# Designing an antibody Fv against a Liquorilactobacillus hordei transcriptional regulator

The target was a transcriptional regulator from Liquorilactobacillus hordei, possibly just one domain of it.

Target sequence: MKKSTVRKVEDILRDYPKIDRYIEKLEQKARYAAETTTITIDENKALNAFKKQRDVIDDCLNECSKDTEKIIKELYFKRYPQFTLNGIVENHIVSVGHNKAYQLRNNFIEDVAKGMGLYDL

Starting Fv, with heavy (HC) and light (LC) chains each numbered sequentially: VH: EVKLLESGPGLVAPSESLSITCTISGFYRNFFYASWIRQPPGKGLEWLGVIASKGKKDFNSLFKSRLSITRDNSKSQVFLEMDSLQTDDTAMYYCAKINYYHQILYWGQGTSVTVSS VL: EIVMTQSPKFMSTSIGDRVNITCKATQNVDEELTWYQQKPGQSPQALIFLADERRTGVPARFTGSGSGTDFTLTINNVKSEDLADYFCLQAYDNPLTFGSGTKLEIK

Binding was never measured, and every structure and outcome here came from computational prediction.

## CDR-H3 and its charged flanks

The first design, HC Y33W/S53R with LC R55K, was predicted to bind far more weakly than the starting Fv. HC Tyr33 had rested against the target's Asp58, which the bulkier tryptophan only grazed. HC Arg53 formed a salt bridge to target Asp59, and LC Lys55 preserved the one to target Glu24. These contacts did not explain so large a drop, and the start remained the running best.

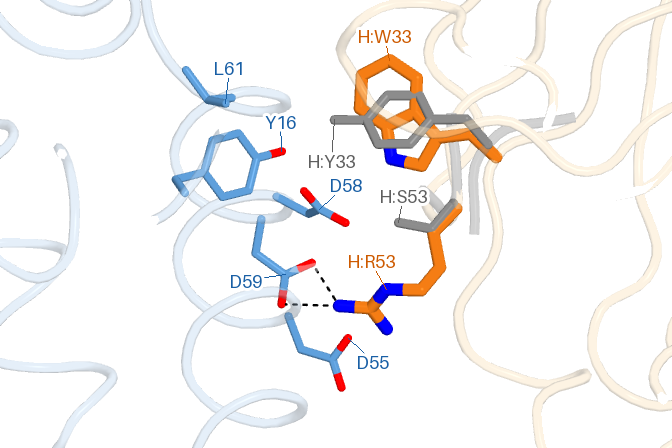
HC Y33W/S53R near target Asp55, Asp58 and Asp59, with old side chains in gray, new ones in orange and target residues in blue. These views use one predicted model apiece and draw its polar contacts as dashes; the text counts only contacts that most of the models share.

HC F27R/Y101D/L105E also weakened predicted binding sharply, leaving no reliable placement for the Fv. HC Phe27 had made no lasting contact, but HC Tyr101 had lain against the target's Tyr16, Pro17 and Phe77, and HC Leu105 against its Asp20. Putting one carboxylate on a hydrophobic patch and another beside an aspartate was plausibly costly.

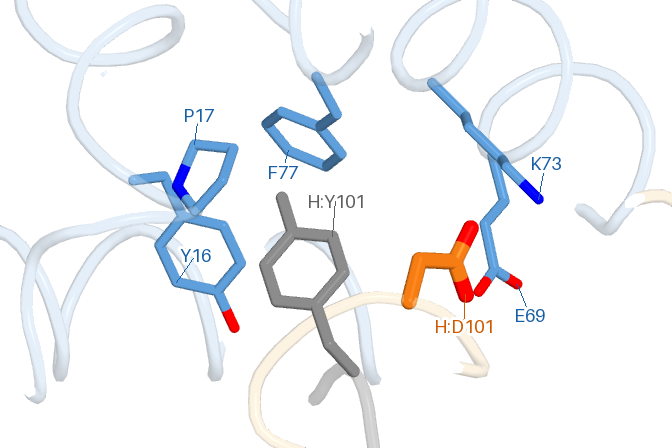
HC Y101D with target Tyr16, Pro17, Glu69, Lys73 and Phe77.

LC E53N was predicted to weaken binding. The glutamate had formed salt bridges with three basic target residues: Lys18, Arg21 and Arg79. Neutral asparagine reached only Arg21, hydrogen-bonding and packing there. Neighboring LC residues picked up contacts, but these apparently could not replace a negative charge inside a positive cluster.

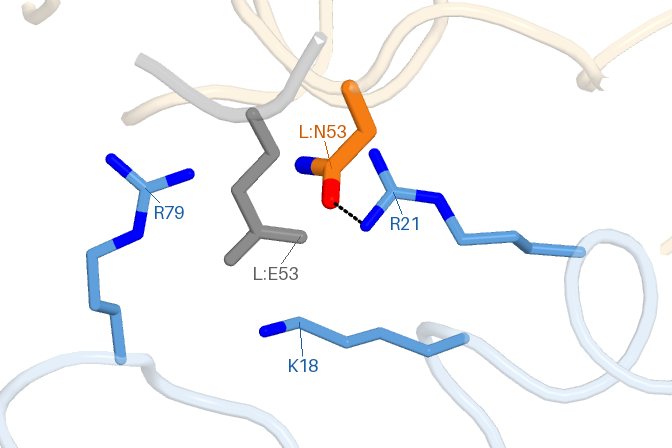
LC E53N with target Lys18, Arg21 and Arg79.

With HC Y101H, predicted binding was weaker. Histidine still touched the target's Tyr16 and Pro17 but lost Phe77, while the adjacent HC Tyr100 came away from both Tyr16 and Phe77. The smaller, more polar ring probably covered this hydrophobic patch less well.

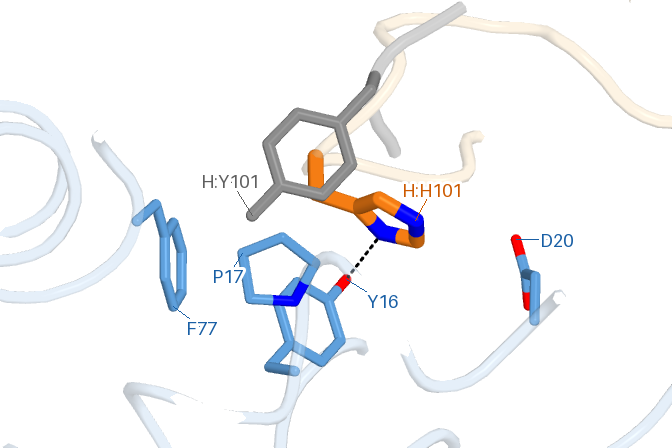
HC Y101H with target Tyr16, Pro17, Asp20 and Phe77.

## CDR-H1 and CDR-H2 along the acidic helix

HC F31K/Y33I lowered predicted affinity. HC Lys31 kept the phenylalanine's contact with target Asp55 and added a salt bridge to Asp59, a sensible pairing on this acidic surface. HC Ile33 touched the target's Asn62 instead of Asp58, and HC Tyr100 lost target Phe77. The two mutations' effects could not be separated.

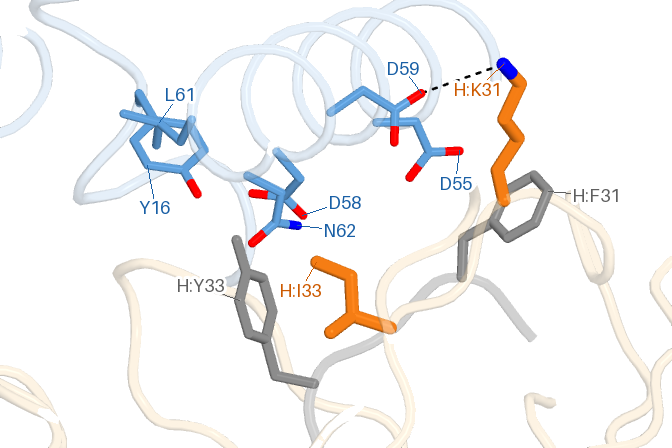
HC F31K/Y33I near target Asp55, Asp58, Asp59 and Asn62.

Predicted binding also fell for HC S53N with LC D30A/F49Y. HC Ser53 had only brushed target Asp59, whereas asparagine hydrogen-bonded to Asn62. LC Ala30 gave up the aspartate's faint contact with target Lys78, and LC position 49 made no stable contact with either ring. Removing an acid near a lysine may have hurt, but the contacts offered no clear cause.

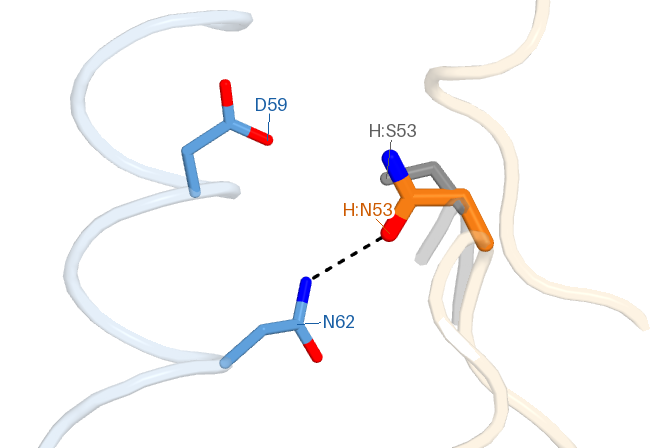
HC S53N with target Asp59 and Asn62.

## The tip of CDR-H3

Pairing HC Y101E with LC E53Y was predicted to weaken binding greatly, and no dependable binding arrangement emerged. It placed an acid where tyrosine had covered the target's hydrophobic patch and removed the acid from its basic cluster. Both mutations were likely unfavorable, given the earlier single substitutions at these positions.

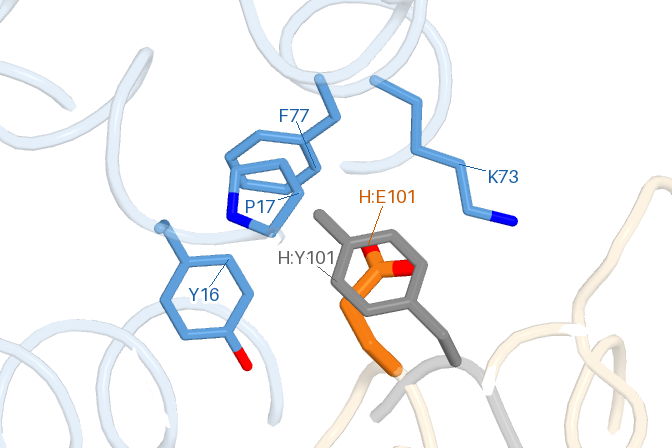
HC Y101E with target Tyr16, Pro17, Lys73 and Phe77.

HC Y100V/Y101G gave much weaker predicted binding. HC Tyr100 had packed against the target's Tyr16, Leu61, Glu69 and Phe77 and hydrogen-bonded to Glu69, whereas valine kept only the packing with Leu61 and Glu69. HC Gly101 offered just a backbone hydrogen bond to target Tyr16. Losing both rings probably left too little side chain to cover the patch.

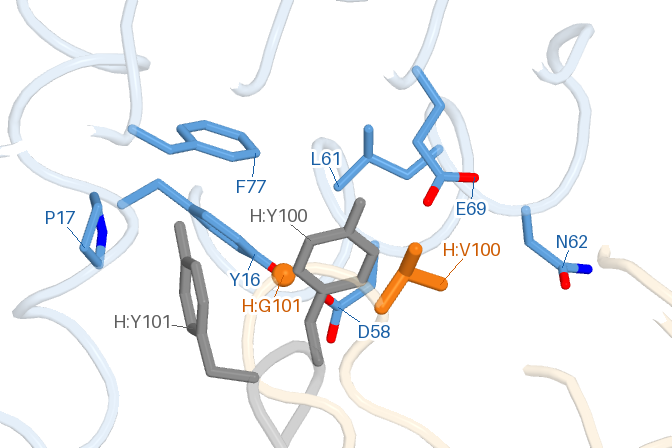
HC Y100V/Y101G near target Tyr16, Pro17, Leu61, Glu69 and Phe77.

HC Y33R/Y100V left predicted binding about the same, so the running best stood. HC Arg33 exchanged packing on target Asp58 for a hydrogen bond to Asn62, and HC Val100 again touched target Leu61 and Glu69. HC Tyr101 moved off the target's Tyr16 and gained Lys73. Valine at 100 thus seemed tolerable when its neighbor stayed large, although the arginine may have compensated.

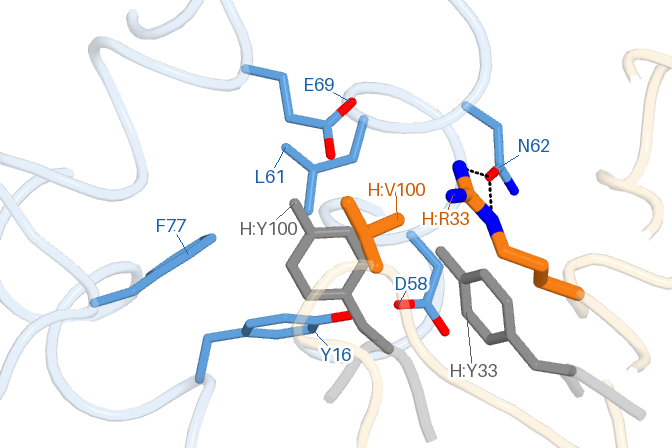
HC Y33R/Y100V near target Asp58, Leu61, Asn62 and Glu69.

HC S53P/N99L was predicted to weaken binding. HC Asn99 had hydrogen-bonded to target Asp20, which a leucine side chain cannot do, and the replacement merely skimmed Asp58. HC Pro53 made only a glancing contact with target Asn62. The Fv also shifted, so the cost may have extended beyond one hydrogen bond.

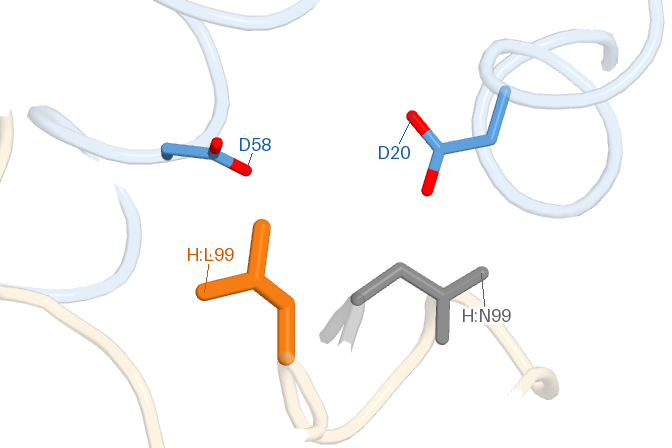
HC N99L with target Asp20 and Asp58.

## CDR-L2 and the heavy-chain loops

For LC R55Y, predicted binding was weaker. Arginine had formed a salt bridge with the target's Glu24, but tyrosine found no lasting partner and the Fv changed position. That charge pair probably helped hold the light chain in place.

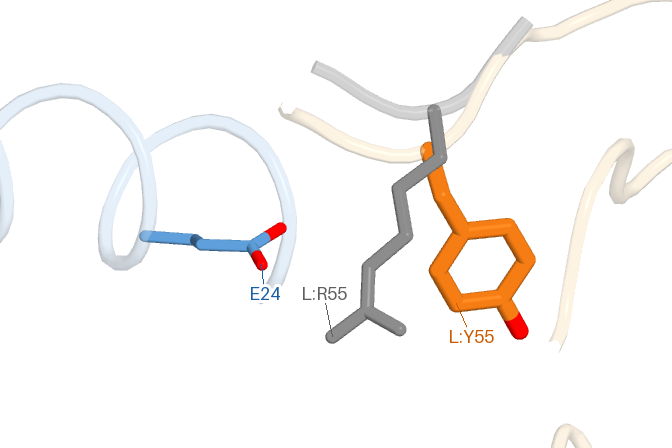
LC R55Y with target Glu24.

HC F31K/Y100V/Y101L was predicted to strengthen binding and became the running best. HC Leu101 retained the tyrosine's contacts with target Tyr16, Pro17 and Phe77, suggesting that the patch needed hydrophobic bulk but no aromatic ring. HC Val100 packed against target Leu61 alone, and HC Lys31 formed a salt bridge with target Asp59.

The Fv settled differently, with HC Gln103 hydrogen-bonding to the backbone of target Pro17, HC Phe27 reaching target Arg54 and LC Asp30 reaching target Lys78. Meanwhile, HC Asn99 and Leu105 lost target Asp20. F31K and Y100V had each appeared in designs that brought no gain, and Y101L was never tried alone, so the credit belonged to the combination.

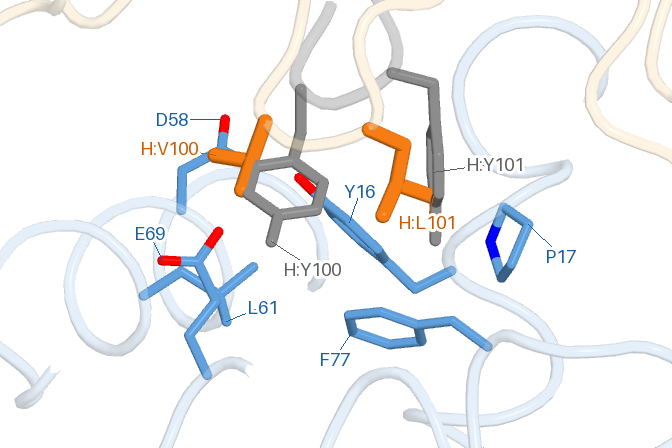
HC Y100V/Y101L near target Tyr16, Pro17, Leu61 and Phe77.

On that new background, HC Q103M weakened predicted binding and was dropped. Methionine lacked the amide that had hydrogen-bonded to the backbone of target Pro17, and it scarcely touched that residue. LC Asp30 also lost target Lys78. A polar side chain appeared to suit this spot better.

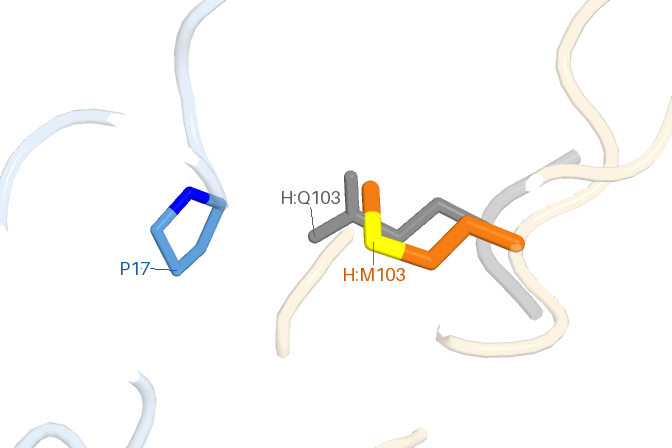
HC Q103M with target Pro17.

## The rim of the heavy-chain interface

With HC N30T/K56R, predicted binding was stronger, and both mutations joined the running best. HC position 30 had no persistent contact before or after. HC Arg56, unlike the lysine, lightly touched the target's Leu61, Asn62, Cys64 and Glu69. Elsewhere, HC Tyr28 gained a hydrogen bond to target Arg54 and HC Arg29 a salt bridge to target Asp55, while the HC Gln103 hydrogen bond disappeared. The benefit may have been indirect, through a repositioned CDR-H1.

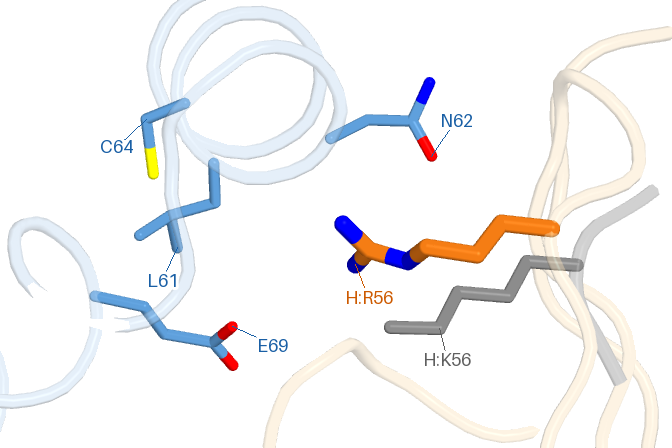
HC K56R with target Leu61, Asn62, Cys64 and Glu69.

HC L105F was predicted to strengthen binding and was kept. Leucine was by then back against the target's Asp20, and phenylalanine packed there too. The HC Gln103 hydrogen bond returned, HC Tyr106 hydrogen-bonded to target Glu24, and LC Phe49 packed against target Lys18. The larger ring may have helped seat these neighbors.

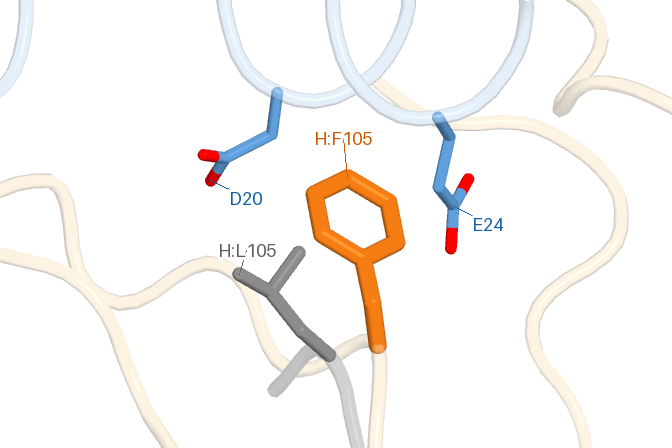
HC L105F with target Asp20 and Glu24.

## The complete interface

The best design overall carried HC N30T/F31K/K56R/Y100V/Y101L/L105F and an unchanged LC. It had a confidently modelled interface and was predicted to bind far more strongly than the start.

Final sequence: VH: EVKLLESGPGLVAPSESLSITCTISGFYRTKFYASWIRQPPGKGLEWLGVIASKGRKDFNSLFKSRLSITRDNSKSQVFLEMDSLQTDDTAMYYCAKINVLHQIFYWGQGTSVTVSS VL: EIVMTQSPKFMSTSIGDRVNITCKATQNVDEELTWYQQKPGQSPQALIFLADERRTGVPARFTGSGSGTDFTLTINNVKSEDLADYFCLQAYDNPLTFGSGTKLEIK

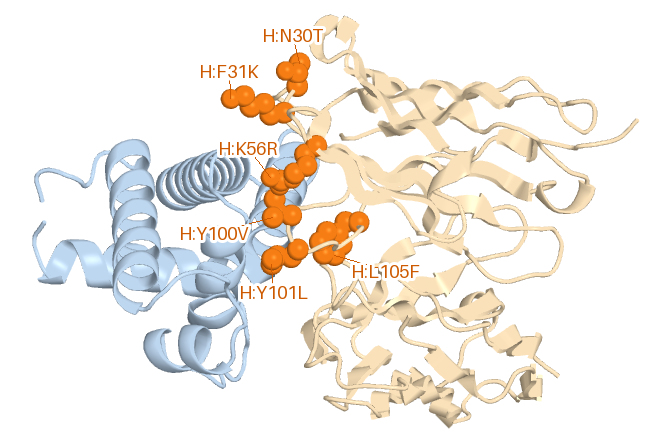
The whole final complex, with the target in pale blue, the binder in pale orange and side chains that differ from the start as orange spheres.

The predictions favored a hydrophobic CDR-H3 tip flanked by complementary charges. At the center, that meant a sizeable nonpolar side chain at HC 101 against target Tyr16, Pro17 and Phe77, with valine sufficient at HC 100 against target Leu61. Nearby, the preferred residues were phenylalanine at HC 105 and hydrogen-bonding amides at HC 99 and 103.

On one flank, the best model set HC Arg29, Lys31 and Lys54 against the target's acidic Asp55, Asp59 and Glu63. On the other, LC Glu53 met target Lys18, Arg21 and Arg79, while LC Arg55 paired with target Glu24. The predictions argued against removing either of those LC charges, replacing HC Gln103 with methionine, or putting histidine at HC 101, and the designs with an acid or glycine at HC 101 were among the poorest.